# Shaping a nanobody against a RelE/StbE toxin

The target is a bacterial mRNA interferase toxin of the RelE/StbE family, from a type II toxin-antitoxin system.

Target sequence: MAWTIEYDEEAVRDLKKLDRRAQREILDYMGQRIGRAEDPRSFGKPLRHSKFGLWRYRVRDYRIICQLQQAKLIVLVVAVGHRSNVYAD

Starting nanobody (VHH): EVQVVESGGGLVQPGGSLRLSCAASGFSLGLPGVLVAWYRQAPGNQHERVAIITRSGSANYRDSVKGRFTISRDNAKNTGYLQMNSLKSEDTAVYYCATIRLSRSDGEPDEVYWGQGTQVTVSS

This is the structural model for those sequences.
């Protein structure tokens, strides 16, 4: 297990808007699936058209945007959103 | 129309300092999900990320500039900054600012806006 999962303050605020089940599912996915991966790029997809090191994961109806910091082996979660056409309350 | 304009480049001796500015117009840096990044490209090389900062101020740096460069942003002035100290000849490049607007919904695209670049030359 090589990569550490960290959360930006804005992503923490995004998570706090979700119910506790959603929060737990996202935290578990990031910690147990992505954080245990030999390479977090084996899951998810890169954001389009640029090499910003930004990566997208999906958990059920949620979109999780991360900055992959390869030199530090850190996955920094920078945004969490709902997949629907409306933002989650 | 969205625009990003860099300024503050120039010629400086090794060990010197420069402060680059990245002025955005046509959208607010204070919107949720907006990141600011600095990239550079020396002749014959690919673009390389120098630094990136989240809306809340979490910064990450390329190892070769860590401790010498500081990225910051002033959302009220709609401007990002790169303070470059202890400059070395290997820092010579065109520096580009990028703003990245992350969508909170999968139904809306993420947006990336680049400036035209500002030259930084570190030479004796």
């Amino acid at each position: 297990m090589a990569w550490t999962i960290e959360y930006d303050e804005e992503a923490v605020r995004d998570l706090k808007k979700l119910d506790r089940r959603a929060q737990r599912e996202i935290l578990d996915y990031m910690g147990q699936r992505i954080g245990r991966a030999e390479d977090p790029r084996s899951f998810g997809k890169p954001l389009r058209h640029s090499k910003f090191g930004l990566w997208r994961y999906r958990v059920r109806d949620y979109r999780i945007i991360c900055q992959l910091q390869q030199a530090k082996l850190i996955v920094l979660v920078v945004a969490v959103g709902h997949r629907s056409n409306v933002y989650a309350d | 129309e969205v625009q990003v304009v860099e300024s503050g480049g120039g010629l400086v001796q090794p060990g010197g300092s420069l402060r680059l500015s990245c002025a955005a117009s046509g959208f607010s840096l204070g919107l949720p999900g907006v990141l600011v990044a600095w990239y550079r490209q020396a002749p014959g090389n690919q673009h390389e990320r120098v630094a990136i900062i989240t809306r809340s101020g979490s910064a990450n740096y390329r190892d070769s500039v860590k401790g010498r460069f500081t990225i910051s942003r002033d959302n009220a002035k709609n401007t990002g900054y790169l303070q470059m100290n202890s400059l070395k000849s290997e820092d010579t490049a065109v520096y580009y600012c990028a703003t990245i607007r992350l969508s909170r919904s999968d139904g809306e695209p993420d947006e990336v806006y680049w400036g035209q670049g500002t030259q930084v030359t570190v030479s004796s």

The site spans the target's strands, which carry nonpolar Leu54, Ile65 and Val80 and basic Arg56 and Arg63. Around them lie the acidic stretch from Asp8 to Glu10, the loop containing Phe52, and the C-terminal tail.

All structures and binding effects here are computed, and none has been tested at the bench. Each design changes the parent, meaning the best binder so far. Numbering runs sequentially along each chain, without an antibody scheme.

## Design 1

Q: Is binding impaired by Thr54Leu and Ile100Trp?

A: Yes, predicted binding is impaired. CDR2 loses a hydroxyl and CDR3 gains a bulky ring, but neither this design nor the starting nanobody docks convincingly, so contacts cannot explain the result. The start remains the parent.

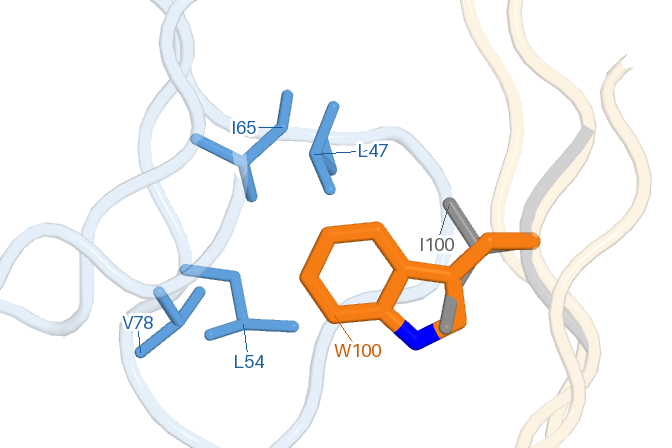
Ile100Trp near target Leu47, Leu54, Ile65 and Val78, with the old binder overlaid on the new pose (old side chain gray, new orange, target blue). Dashes in these pictures mark polar contacts in a single prediction; the text follows the consensus of the predictions, so the two can differ.

## Design 2

Q: Real talk, are Ile100Leu and Gly107Gln bad news for binding?

A: No, good news: predicted binding rises. A credible complex appears, with CDR3's Leu100 against target Phe52 and its Gln107 against target Ser84. Leucine suits an aromatic neighbour, though either change could be responsible. Both carry forward.

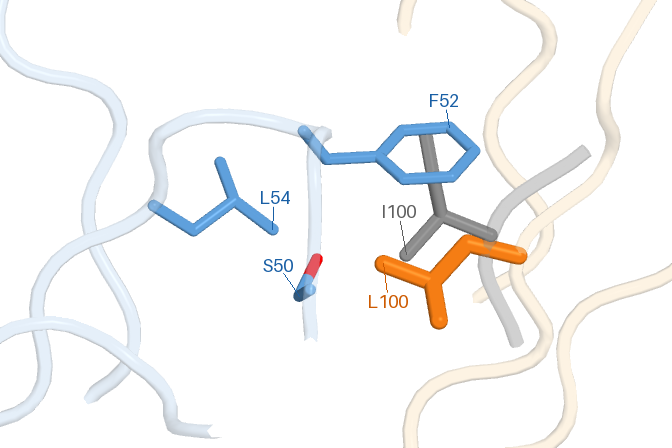
Ile100Leu beside target Ser50, Phe52 and Leu54.

## Design 3

Q: Is binding gained or reduced with Pro109Glu?

A: Sharply reduced, in the model. The binder's Pro109 has no lasting contact with the target, yet replacing it leaves the docking uncertain. Proline's rigidity may help shape this parent's CDR3, and it stays for now.

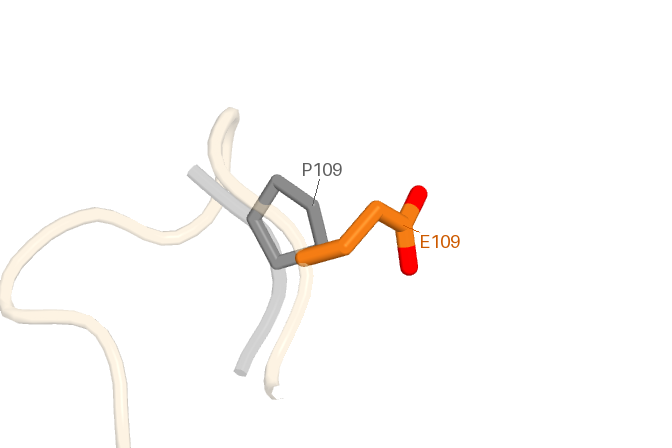
Pro109Glu overlaid on the parent's pose, with no target residue close enough to draw.

## Design 4

Q: Do Ser56Asn, Asp106Gln and Asp110Met favour binding or disfavour it?

A: They are predicted to disfavour it. In the parent, CDR2's Ser56 hydrogen-bonds to target Asp8. CDR3's Asp106 forms salt bridges with target Arg58, Arg63 and Arg83, and its Asp110 also pairs with target Arg63. Removing these negative charges plausibly explains why no clear pose remains. The parent stands.

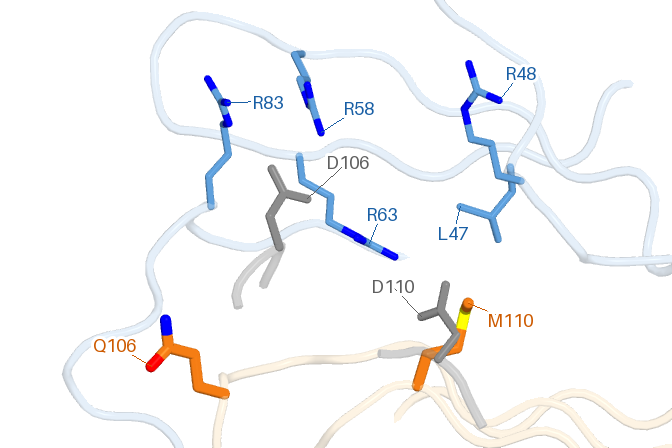
Asp106Gln and Asp110Met on the parent's pose, near target Arg48, Arg58, Arg63 and Arg83.

## Design 5

Q: If the binder carried Gly33Asn, Ser56Lys and Asn60Leu, would binding get stronger?

A: No, it would be expected to weaken greatly. The parent's Gly33, in CDR1, hydrogen-bonds through its backbone to target Glu10. In CDR2, Ser56 bonds to target Asp8 and Asn60 touches target Gln69. The variant cannot be placed reliably and is dropped, perhaps because this polar patch needs a close fit more than lysine's opposite charge.

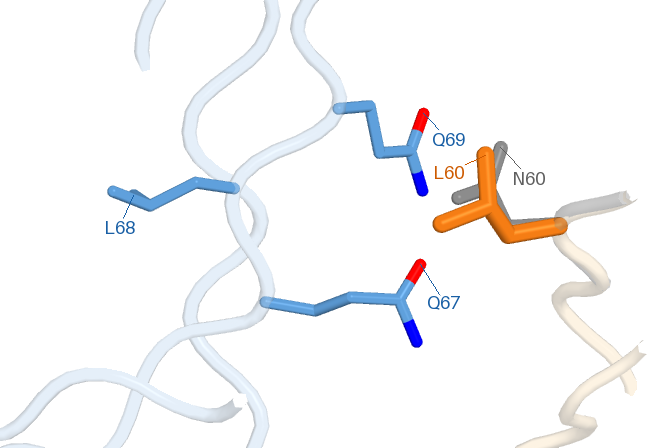
Asn60Leu on the parent's pose, beside target Gln67, Leu68 and Gln69.

## Design 6

Q: Do Asn60Gln, Arg104Phe and Pro109Glu strengthen binding?

A: Yes, modelled binding strengthens, and this becomes the parent. CDR3's Arg104 gives up salt bridges with target Glu10 and Asp14, while the new phenylalanine nestles against target Arg63, Ile65, Ala79, Val80, Gly81 and Tyr87. Covering that largely nonpolar surface is a plausible benefit, although no change is isolated.

The binder's longer Gln60 reaches target Gln67 as well as Gln69, and its framework Tyr39 and Arg49 now meet target Phe52. Its Glu109 only grazes target Arg48, but a change that is costly alone in design 3 is tolerated in this company.

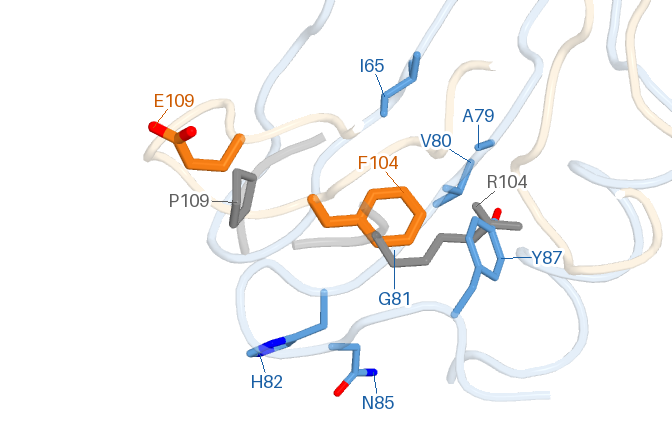
Arg104Phe and Pro109Glu, with the old binder on the new pose and target Ile65, Ala79, Val80, Gly81 and Tyr87 shown.

## Design 7

Q: Is binding impaired by Gly33Glu, Leu100Ile and Phe104Leu?

A: Yes, severely, according to the prediction. No dependable pose survives, and the parent stays. Glutamate at binder position 33 may repel target Glu10, while Leu104 would cover less surface than the parent's ring. Leu100Ile also alters a contact with target Phe52, so the blame cannot be divided.

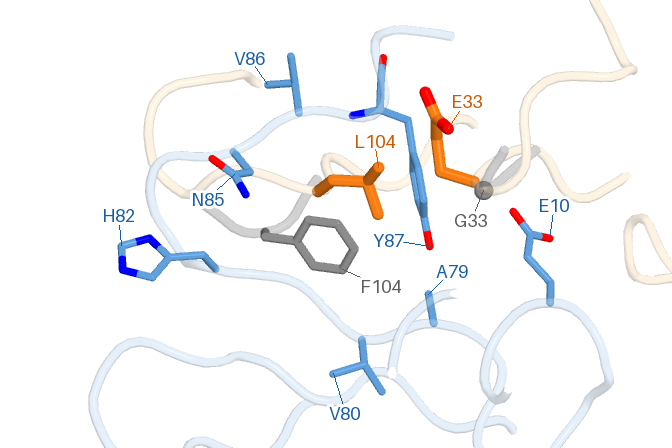
Phe104Leu and Gly33Glu on the parent's pose, near target Glu10, Ala79, Val80 and Tyr87.

## Design 8

Q: Are Ala98Leu, Leu102Phe and Glu108Trp bad news for binding?

A: Yes, predicted binding suffers badly. In the parent's CDR3, Ala98 rests on target Phe52, Leu102 rests on target Ile65, and Glu108 has no regular partner. Every replacement is larger, so crowding may be why the docking becomes unclear. None is kept.

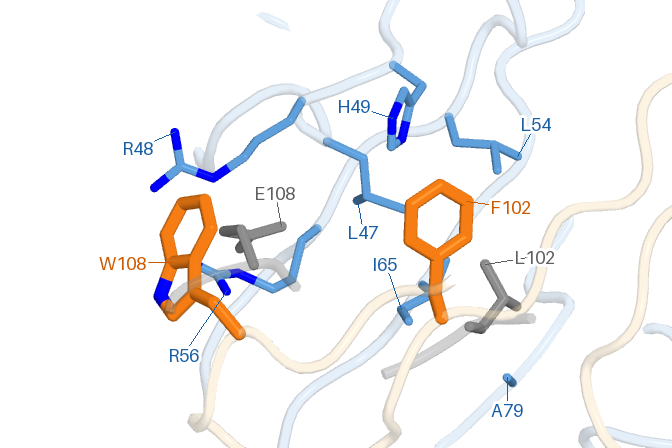
Leu102Phe and Glu108Trp on the parent's pose, near target Leu47, Leu54, Arg56 and Ile65.

## Design 9

Q: Is binding gained or reduced with Leu31Phe?

A: Gained, in the model, and the change is kept. This CDR1 residue lies against target Asp89 both before and after, while binder Asp106 gains a salt bridge to target Arg56. The ring may subtly reseat the binder, since its own contact explains little.

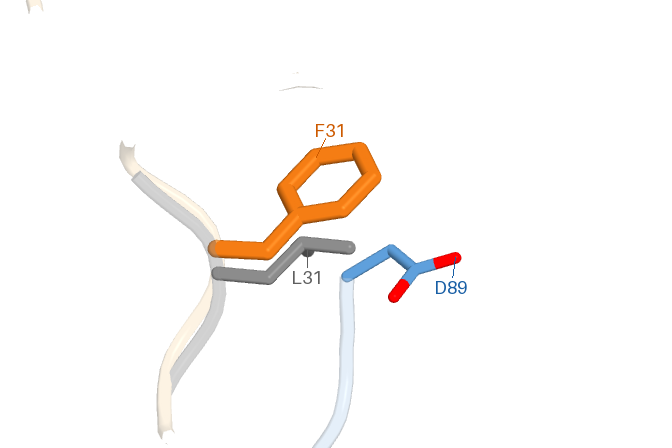
Leu31Phe next to target Asp89.

## Design 10

Q: Do Ser58Thr, Asp106Pro and Gln107Gly favour binding or disfavour it?

A: They strongly disfavour predicted binding. Threonine retains the hydroxyl that CDR2's Ser58 offers target Asp8, and binder Gln107 has no persistent contact in this parent. Proline, however, cannot replace the aspartate's salt bridges to target Arg56, Arg58 and Arg63, making it the likeliest reason the pose turns unreliable. The parent is retained.

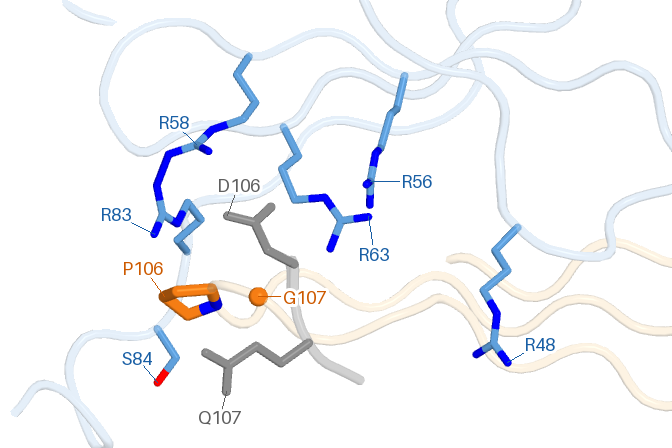
Asp106Pro and Gln107Gly near target Arg56, Arg58, Arg63 and Arg83.

## Design 11

Q: If the binder carried Phe31Arg, Gly33Asn and Phe104Lys, would it bind more strongly?

A: No, computed binding would weaken markedly. The parent's rings against target Asp89 and the Val80 patch become flexible cations, and its glycine by target Glu10 gains a side chain. Burying lysine on a nonpolar surface is probably costly, but there is no trustworthy complex to inspect. The changes are discarded.

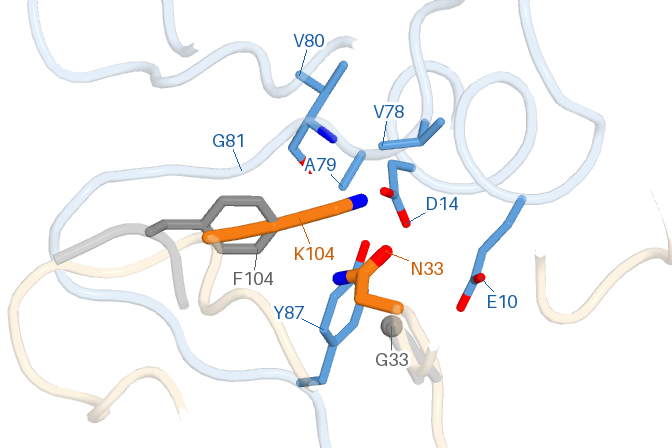
Phe104Lys and Gly33Asn on the parent's pose, near target Glu10, Asp14, Val80 and Tyr87.

## Design 12

Q: Do Ser58Thr and Asp106Pro strengthen binding on their own?

A: No, predicted binding gets much weaker, and the parent stands. The docking is again unresolved, so design 10's loss does not require Gln107Gly. Suspicion stays on proline, which constrains the backbone and removes the charge facing the target's arginines.

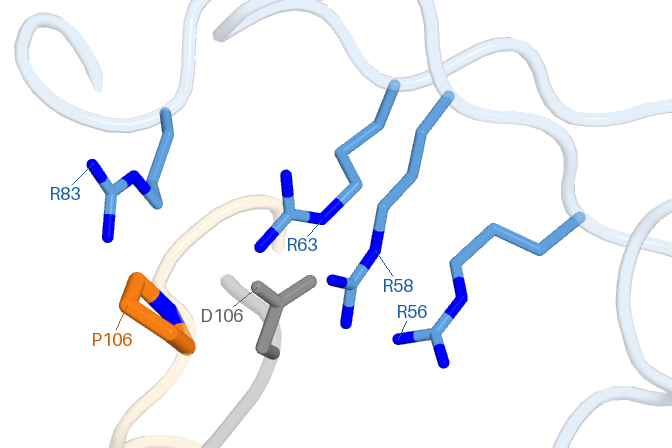
Asp106Pro among target Arg56, Arg58, Arg63 and Arg83.

## Design 13

Q: Is binding impaired by Val34Ile, Ser58Thr and Leu100Ile?

A: Not at all; it is predicted to improve, and all three carry forward. Binder Thr58 keeps the hydrogen bond to target Asp8 and adds packing against target Leu76, as its extra methyl might allow. Binder position 100 shifts from target Phe52 to Ser50 and Leu54, while CDR1's position 34 still has no settled partner.

Elsewhere, binder Gln60 gains a hydrogen bond to target Gln69, and binder Tyr39 moves its bonding from the backbone of target Lys51 and Phe52 to that of Ser50. The earlier losses involving Ser58Thr or Leu100Ile probably stem from their companions.

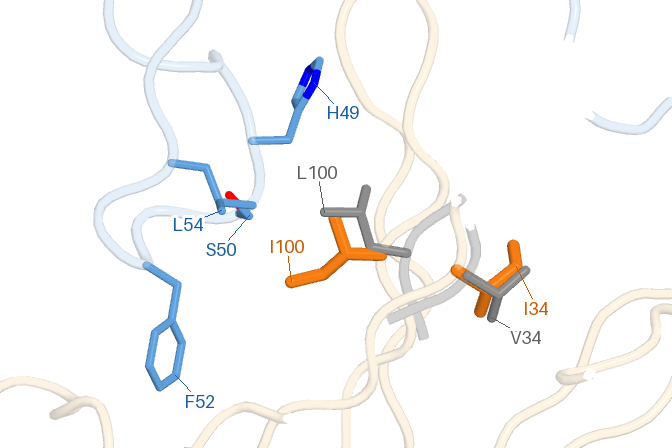
Leu100Ile and Val34Ile, with target His49, Ser50, Phe52 and Leu54.

## Design 14

Q: Real talk, are Gln60Asn, Phe104Arg and Glu111Tyr bad news for binding?

A: Yes, modelled binding suffers heavily. Binder Arg104 regains salt bridges with target Glu10 and Asp14 and still touches Ala79 to Gly81, but loses target Arg63, Ile65 and Tyr87. The binder's shorter Asn60 loses target Gln67 and the hydrogen bond to Gln69, while its position 111 makes no consistent contact either way. The salt bridges seem unable to repay these losses, and the parent stays.

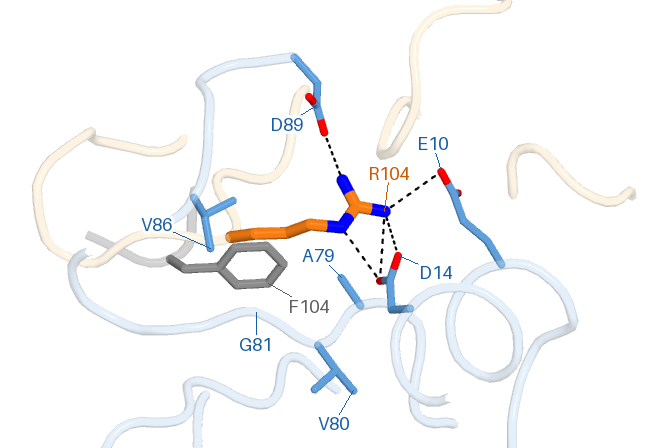
Phe104Arg near target Glu10, Asp14, Ala79, Val80 and Gly81.

## Design 15

Q: Is binding gained or reduced with Pro32Asp and Phe104Pro?

A: Greatly reduced, by prediction. The parent's Pro32, in CDR1, and its Phe104 both lean on target Tyr87. A charged aspartate and a compact proline probably cannot reproduce that nonpolar packing. The design finds no definite pose and is set aside.

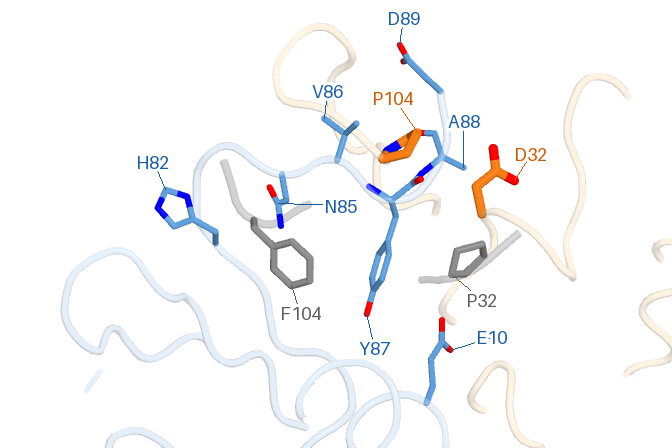
Phe104Pro and Pro32Asp on the parent's pose, near target Glu10, His82, Tyr87 and Asp89.

## Design 16

Q: Does Thr54Asn favour binding or disfavour it?

A: It is computed to disfavour it strongly. CDR2's Thr54 both hydrogen-bonds to target Asp8 and presses against it. Asparagine can also donate hydrogen bonds, yet the placement becomes doubtful, suggesting that threonine's shape and reach matter. Threonine stays.

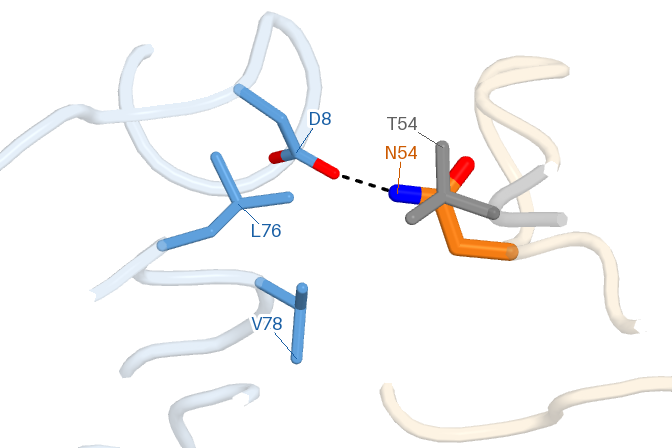
Thr54Asn beside target Asp8, Leu76 and Val78.

## Design 17

Q: If the binder carried Thr58Ser and Phe104Arg, would binding get stronger?

A: No, it would be expected to weaken substantially. These reversions remove a methyl from the residue touching target Leu76 and the ring covering the target's Val80 patch. Lost packing is a reasonable explanation, though the variant has no convincing pose to confirm it. Neither is adopted.

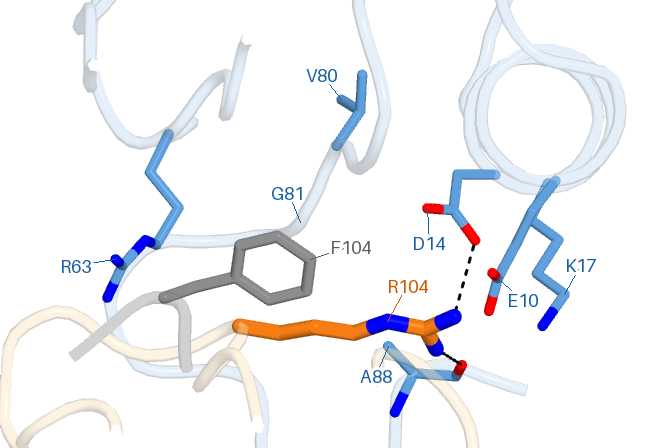
Phe104Arg with target Glu10, Asp14, Arg63, Val80 and Gly81.

## What this target wants

The best binder is design 13: EVQVVESGGGLVQPGGSLRLSCAASGFSLGFPGILVAWYRQAPGNQHERVAIITRSGTAQYRDSVKGRFTISRDNAKNTGYLQMNSLKSEDTAVYYCATIRLSFSDQEEDEVYWGQGTQVTVSS

It carries Leu31Phe, Val34Ile, Ser58Thr, Asn60Gln, Arg104Phe, Gly107Gln and Pro109Glu. Its predicted binding is far better than the start's, and its interface is modelled with confidence.

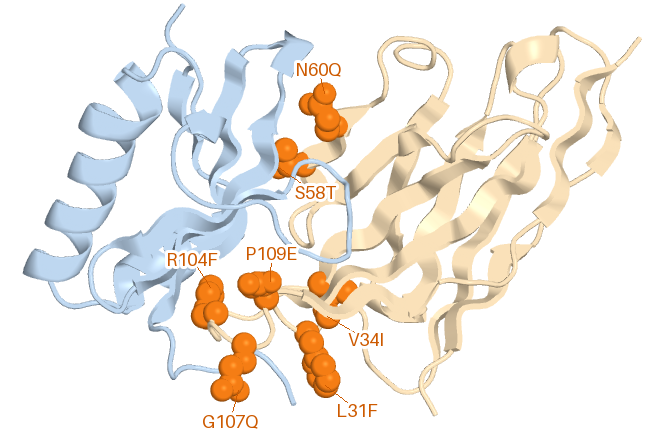
The final complex, with the target pale blue, the binder pale orange and side chains that differ from the start as orange spheres.

In CDR3, the predictions favour an aromatic ring at 104, over target Ile65, Val80 and Tyr87, and an aspartate at 106, facing target Arg56, Arg63 and Arg83. Every design that replaces either fares worse, though always with other changes present. Medium aliphatic side chains suit binder positions 100 and 102.

In CDR2, they favour small hydroxyl side chains, with Thr54, Ser56 and Thr58 gathered around target Asp8, plus a glutamine at 60 to reach target Gln67 and Gln69. In CDR1, they favour phenylalanine at 31 and keeping Pro32 and Gly33. The binder's framework also takes part, with Tyr39 and Arg49 covering target Phe52.

The modelled losses argue against charged or smaller residues at binder position 104, neutralising 106, enlarging 33, or adding bulk at several CDR3 positions at once. Even a mild polar swap such as Thr54Asn can be costly, so a replacement should match the geometry of a contact as well as its chemistry.